Designing a minibinder for a YcfA family protein

A histidine on a strand sits among threonines, a tyrosine and several positively charged side chains on the YcfA family protein from Caldicellulosiruptor acetigenus. This surface is the target for a helical minibinder of 89 residues.

Target sequence: MSHIEKLLKNLEENPKHVSFTDLDKILKYFGFERREPKGGSSHVTYSHPLLTEILTIPKGSKHVKPIYAKKALKLINELKNNFGSDKNGL

Starting design: MTAKEKLEILMKMLEIVSEQIKLIEDDPDSEELQEEMINFLSAVQQFIFKYEDKADEGVDLDKVFDEEKYEKFKKRFEEISEAMEKYLQ

Backbone model:
């Protein structure tokens, strides 16, 4: 099992125990772009060109709270469903 | 009020809601409210980024600013503030 596959499995099974670093790796693997506002913010954002929603995650915590981890997984699954199931493999 | 001043107001609202989430983020009974607050943060941040990009391109923000969306954000912020006030009672 690849490193990303292990991280994704942990995100799916243990959303209470996901580090920010691991979540960042997963999101970047799926093509999300991280952005911080000019002038600083308590949050970072992740966007994807195929999605209309963005994910906003607070900085400063070593582990992400479950609500953010679950939101990230929702967006990742939306990508998989739209990309993998679009036109049944087209 | 200029578009730039309105964007500064939106950034302040974003920071206020971000701090409010910390007050309730460990309470599972508040998950629905947290979701609403997180969605607000994301929507406002996306709106701010759009105008930061336009300013970098030299666009006159006062000619393209979406006043209707700004008013909707203000209304949503008031709704979230009321919900937080009731939650903290």
């Amino acid at each position: 099992m690849s490193h990303i596959e292990k991280l994704l499995k942990n995100l799916e099974e243990n959303p209470k125990h996901v580090s920010f670093t691991d979540l960042d790796k997963i999101l970047k693997y799926f093509g999300f772009e991280r952005r911080e506002p000019k002038g600083g913010s308590s949050h970072v954002t992740y966007s994807h060109p195929l999605l209309t929603e963005i994910l906003t995650i607070p900085k400063g915590s070593k582990h992400v709270k479950p609500i953010y981890a679950k939101k990230a997984l929702k967006l990742i699954n939306e990508l998989k469903n739209n990309f993998g199931s679009d036109k049944n493999g087209l | 009020m200029t578009a730039k001043e309105k964007l500064e107001i939106l950034m302040k609202m974003l920071e206020i809601v971000s701090e409010q989430i910390k007050l309730i983020e460990d309470d599972p009974d508040s998950e629905e409210l947290q979701e609403e607050m997180i969605n607000f943060l994301s929507a406002v941040q996306q709106f701010i980024f759009k105008y930061e990009d336009k300013a970098d391109e030299g666009v006159d923000l006062d000619k393209v600013f979406d006043e209707e969306k700004y008013e909707k954000f203000k209304k949503r912020f008031e709704e979230i503030s009321e919900a937080m006030e009731k939650y903290l009672q």

Structures and outcomes alike are computed, with a score for the predicted interface deciding each comparison in place of an experiment. Each step mutates the best design so far and is compared with it.

1. What happens with E to K at position 31 and S to L at position 42, both in the binder's second helix? The pair is inferior by the score. Originally, E31 forms a salt bridge with target K70, and S42 hydrogen-bonds to target T56 and the I54 backbone. The variant cannot be placed reliably, so charge repulsion and lost hydrogen bonds are only possible explanations.

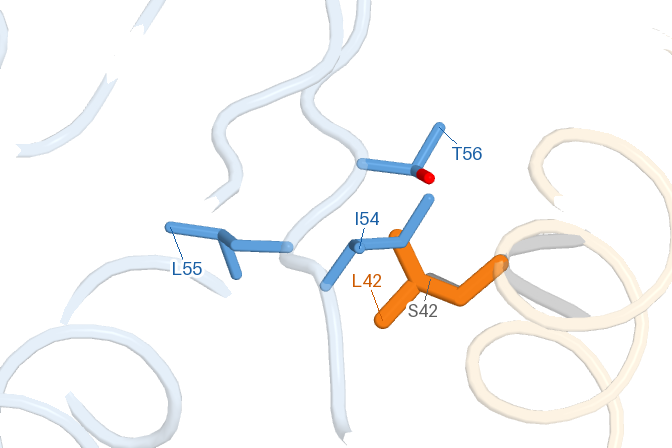
S to L at position 42 is overlaid on the earlier pose, with the old side chain gray, the new one orange, and target I54, L55 and T56 blue. Only one of the repeated predictions is pictured each time, with dashes for its possible hydrogen bonds; some don't hold up in repeat predictions, and the text doesn't count them.

2. How does E to M at position 52, farther along that helix, fare? The calculation disfavors it. E52 pairs with target R35 and rests against target K38. Methionine cannot form a salt bridge, which may matter here, though the model gives no dependable arrangement to inspect.

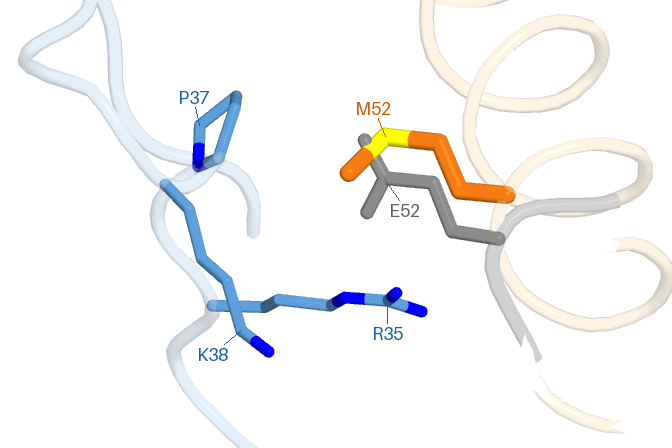
E to M at position 52 is shown with target R35, P37 and K38.

3. What about E to Q at position 15, in the first helix, with D to S at position 53, in the second? This design is inferior by the score. E15 hydrogen-bonds to target S41 and S42, while D53 pairs with target R35. Removing acids may reduce attraction to this basic surface, but the variant's placement is uncertain.

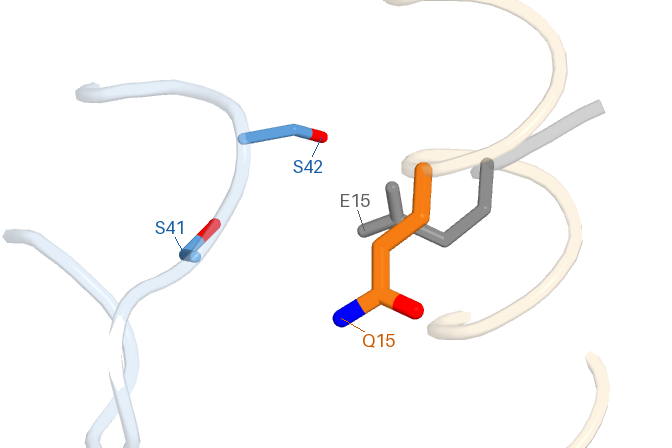
E to Q at position 15 appears beside target S41 and S42.

4. Does it matter if two second-helix acids grow longer, D to E at positions 53 and 56? The score is about level, and the starting design stays. E53 keeps the salt bridge to target R35, whereas E56 only grazes target K38, with which D56 pairs. That suggests the K38 bridge is dispensable.

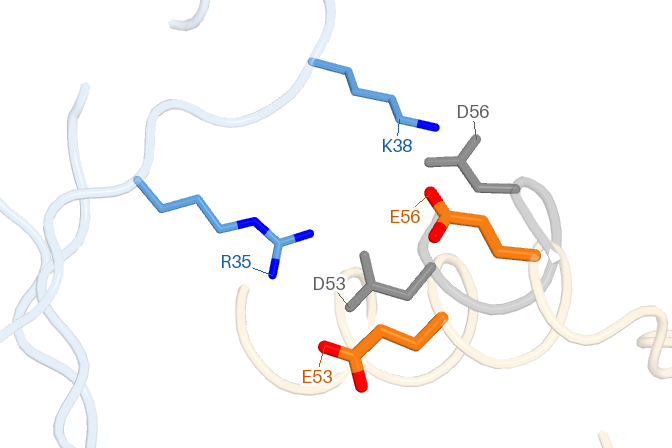
D to E at positions 53 and 56 is shown with target R35 and K38.

5. What follows from L to S at position 41 and F to D at position 49, both in the second helix? The calculation disfavors the combination. L41 lies against target T56, and F49 covers target R35, E36, P37 and T45. Small polar replacements probably give up that packing, although no trustworthy pose emerges to confirm it.

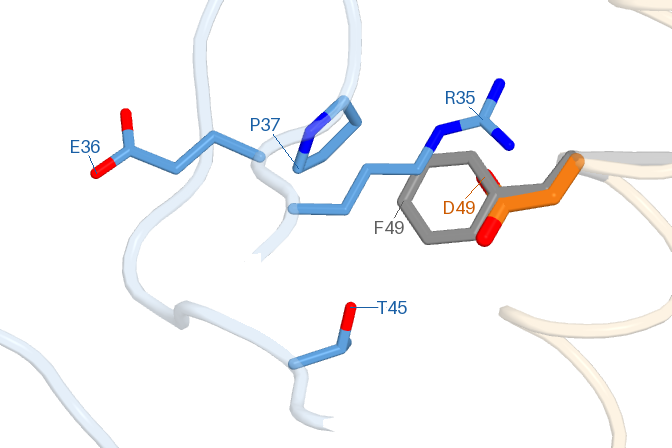
F to D at position 49 is overlaid on the earlier pose, near target R35, E36, P37 and T45.

6. And L to E at position 41 on its own? It is far superior by the score and becomes the best design so far. Where leucine touches target T56, glutamate hydrogen-bonds to target H43 and Y68 and lies against the tyrosine. The likely lesson is that these polar rings suit a hydrogen-bond acceptor long enough to reach them.

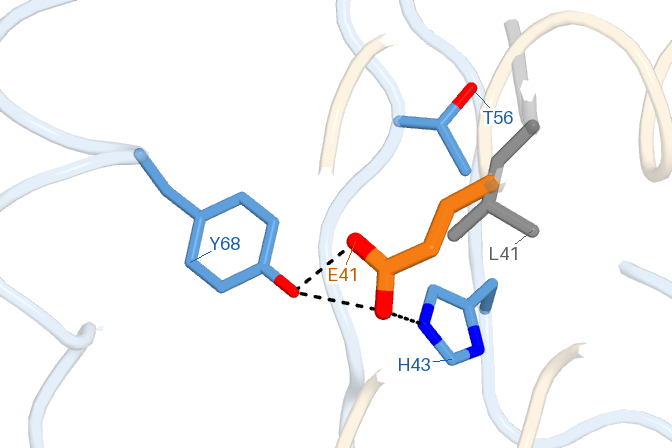
L to E at position 41 is shown among target H43, T56 and Y68.

7. With E41 in place, what comes of E to S at position 15 and Q to L at position 45? The result is inferior by the score. The shorter S15 loses glutamate's hydrogen bonds to target S42. L45 gives up glutamine's bond to target S41, still touches target T56, and adds packing on target P37 and T45. Either mutation could be responsible.

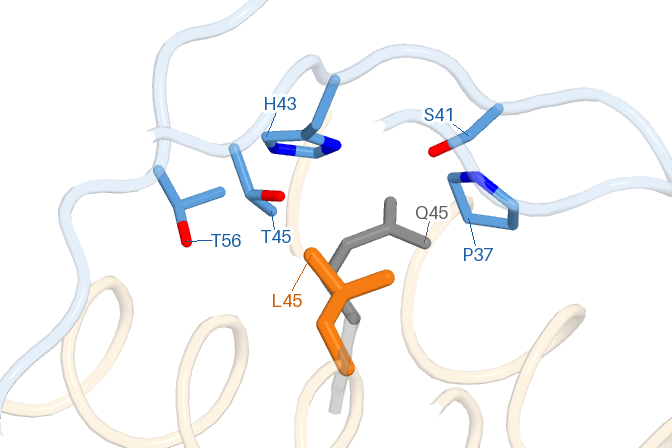
Q to L at position 45 appears with target P37, S41, H43, T45 and T56.

8. How do two conservative second-helix mutations compare, I to L at position 38 and D to E at position 53? They are disfavored by the calculation. L38 keeps isoleucine's contacts with target I67 and Y68 but loses K71, while E53 retains the bridge to target R35. Side-chain shape at 38 may matter, though this step does not isolate it.

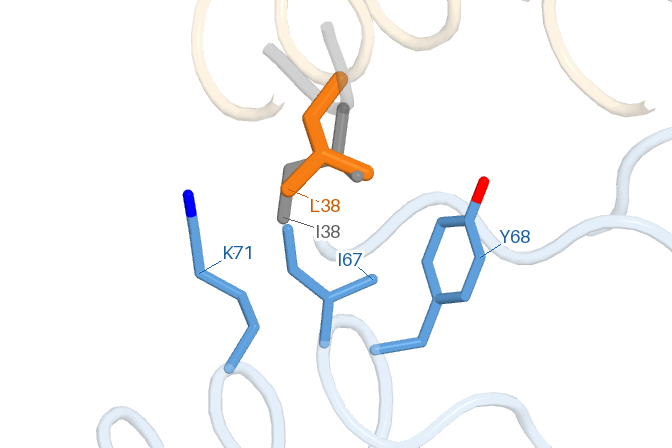
I to L at position 38 is shown against target I67, Y68 and K71.

9. What if the first helix takes L to A at position 14 and I to W at position 21? The design is far inferior by the score. Beforehand, L14 rests on target H43, and I21 just brushes target K65, I67 and Y68. Alanine may leave a gap and tryptophan may crowd its neighbors, but the model finds no reliable placement to distinguish these ideas.

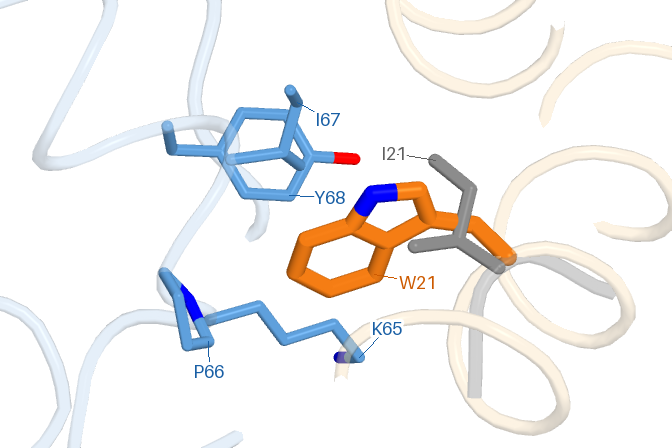
I to W at position 21 is overlaid on the earlier pose, beside target K65, P66, I67 and Y68.

10. Where do Q to R at position 45 and F to D at position 49 lead? The calculation disfavors them. R45 trades glutamine's contacts with target S41 and T56 for packing on target P37, T45 and I54. D49 touches only target R35, losing phenylalanine's wider coverage and a backbone hydrogen bond. An acid may be a poor substitute for that ring, even beside an arginine.

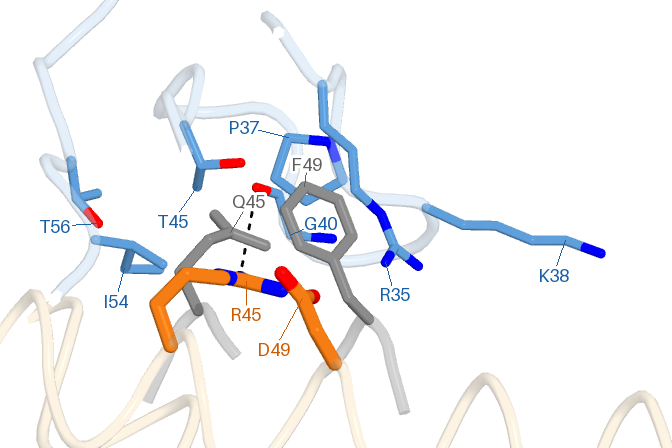
Q to R at position 45 and F to D at position 49 appear with target residues including R35, P37, T45 and I54.

11. What does a charge reversal do, E to R at position 52? It proves inferior by the score. In the best design so far, E52 lies against target K38, whereas R52 makes no lasting contact. Together with step 2, this suggests a preference for negative charge near target R35 and K38.

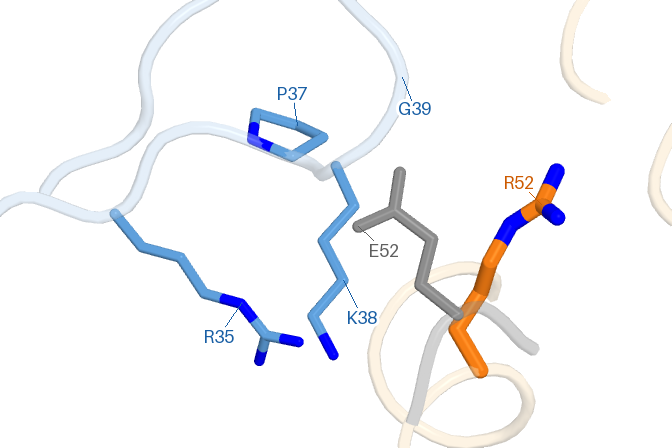
E to R at position 52 is shown with target R35, P37, K38 and G39.

12. How about Q to D at position 20, in the first helix, with D to S at position 56? The calculation favors the pair, and both are carried forward. Position 20 has no stable target contact before or after, and S56 gives up the salt bridge to target K38. Elsewhere, binder S18, I21 and Q45 gain packing on target P58, Y68 and H43, respectively. The mutated residues' own contacts do not explain the gain.

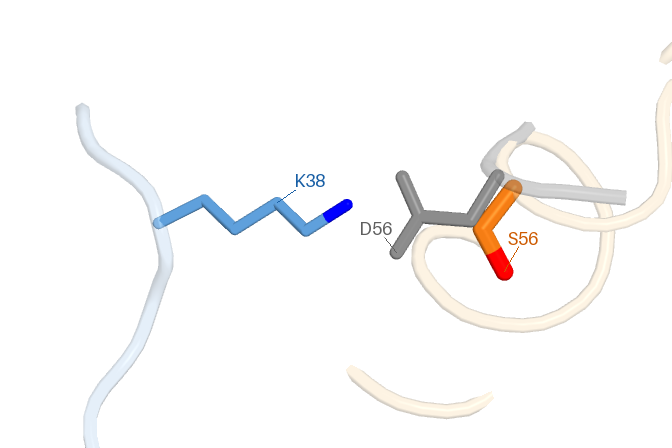
D to S at position 56 appears beside target K38.

13. What is the effect of S to D at position 42? The mutation is inferior by the score. Aspartate still hydrogen-bonds to target T56 and adds a salt bridge to target K71, but serine's bond to the target I54 backbone disappears. Binder E41 also loses contact with target H43. The new charge pair may come at the expense of the surrounding fit.

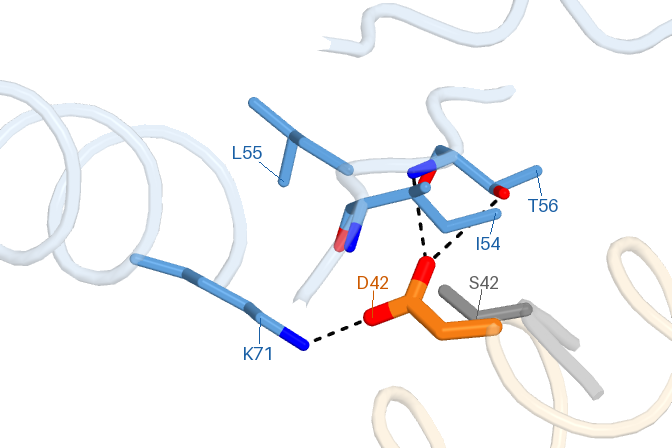
S to D at position 42 is shown with target I54, L55, T56 and K71.

14. What results from Q to M at position 45 and M to I at position 84, in the third helix? The calculation strongly favors them, and both join the best design so far. Q45 contacts target S41, H43, T45 and T56, while M45 settles on target P37 and T45. Binder S18 and N39 gain hydrogen bonds to target Y68 and K71, respectively. Methionine's flexible, nonpolar chain plausibly suits the proline, but I84 may contribute despite having no steady contact with the target.

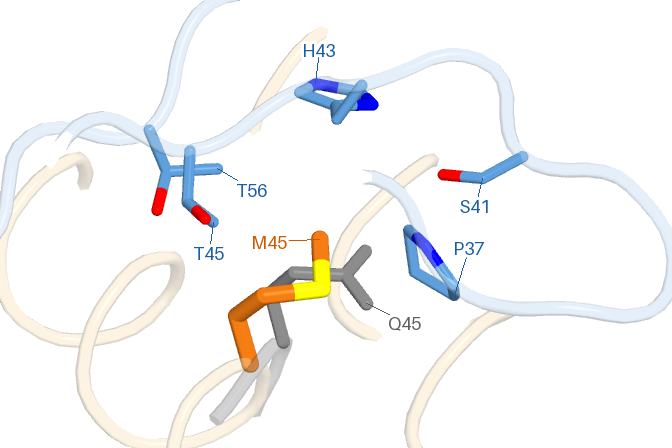
Q to M at position 45 appears among target P37, S41, H43, T45 and T56.

15. How does the design respond to M to Y at position 11, in the first helix, and E to M at position 41? It is far inferior by the score. M11 scarcely reaches target S41, whereas Y11 lies on target P37 and G39 and bonds to the G39 backbone. M41 touches target H43 but loses glutamate's contacts with target T56 and Y68, including the hydrogen bond to the tyrosine. That loss fits the lesson of step 6, though Y11 may share the blame.

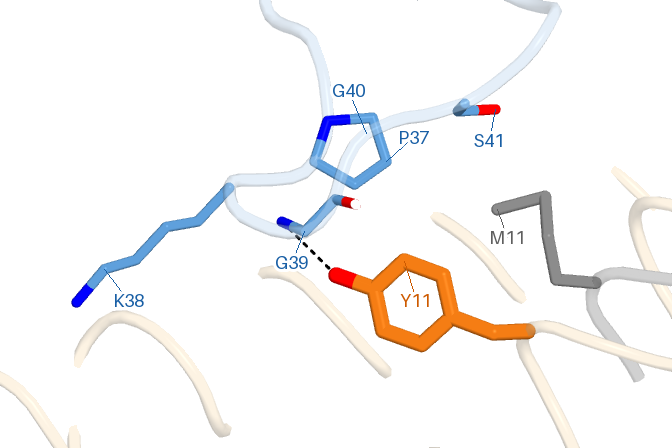
M to Y at position 11 is shown along target P37, K38, G39, G40 and S41.

16. What happens with L to E at position 14? It is disfavored by the calculation. Glutamate keeps leucine's packing on target H43 and adds a hydrogen bond to it. However, binder E15 loses its bond to target S42, and binder E25 its bridge to target K65. Those losses may outweigh the local gain.

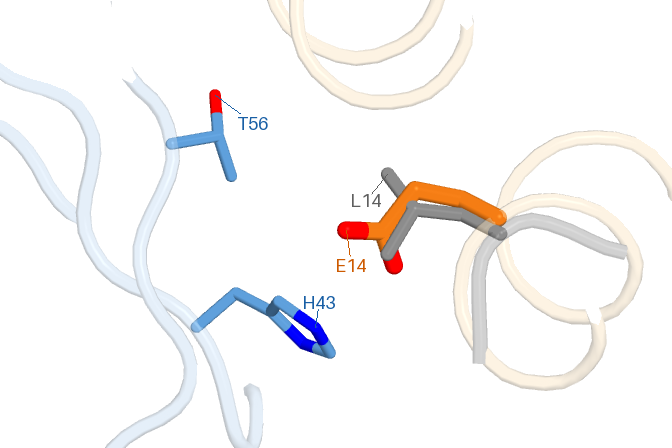
L to E at position 14 appears with target H43 and T56.

17. How does S to E at position 42 compare? By the score, it is inferior. Glutamate pairs with target K71 and touches target I54 and T56, but lacks serine's hydrogen bonds to them. Binder L14 and S18 also lose interactions with target H43. As with leucine and aspartate here, a larger side chain may fit poorly so close to the target backbone.

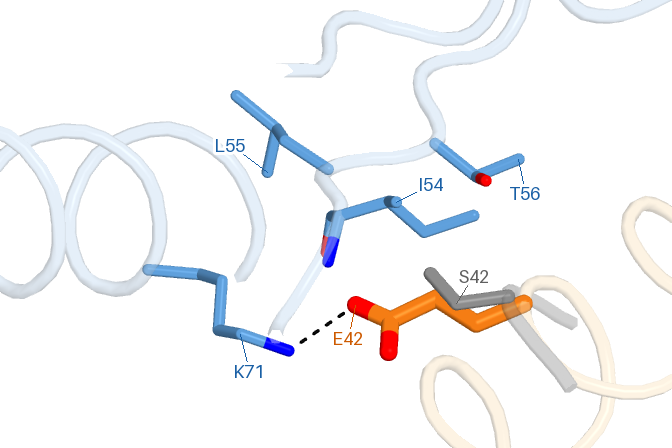
S to E at position 42 is shown with target I54, L55, T56 and K71.

The best design overall comes from step 14. It is far superior to the start by the score, and its interface is predicted with confidence. It carries Q to D at position 20, L to E at position 41, Q to M at position 45, D to S at position 56 and M to I at position 84.

Final design: MTAKEKLEILMKMLEIVSEDIKLIEDDPDSEELQEEMINFESAVMQFIFKYEDKASEGVDLDKVFDEEKYEKFKKRFEEISEAIEKYLQ

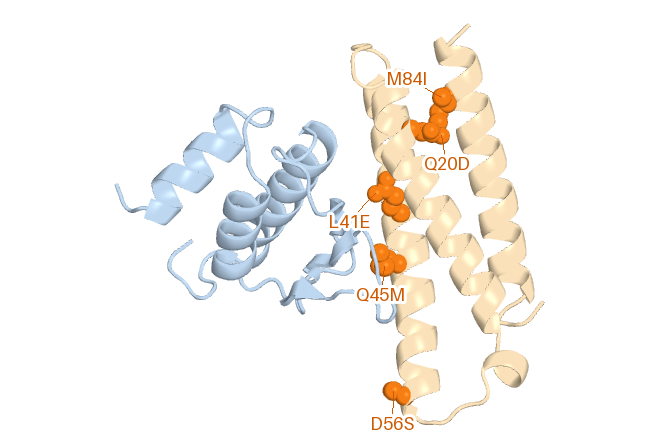
The final complex shows the target in pale blue and the binder in pale orange, with side chains that differ from the start as orange spheres.

The predictions favor a binder whose second helix combines well-placed hydrogen bonds with nonpolar packing. The clearest preferences are glutamate at 41, reaching target Y68, and a small serine at 42, bonding to target I54 and T56. Nonpolar I38 meets target I67 and Y68, while M45 and aromatic F49 cover target P37 and T45, although the evidence for these positions comes from paired mutations.

On the first helix, the favored design keeps nonpolar L14 against target H43 and I21 against target K65 and Y68, with E15 and S18 supplying hydrogen bonds. Binder acids meet the target's positive charges: E25 with K65, E31 with K70, and E52 and D53 with R35. The acid at 56 appears expendable.

The predictions argue against enlarging binder position 42, replacing the acid at 41 or 52, or putting a charge at 14. They also suggest caution about shrinking 14 or 49 and adding bulk at 21. An extra salt bridge or hydrogen bond is not necessarily favored when other contacts are lost along the way.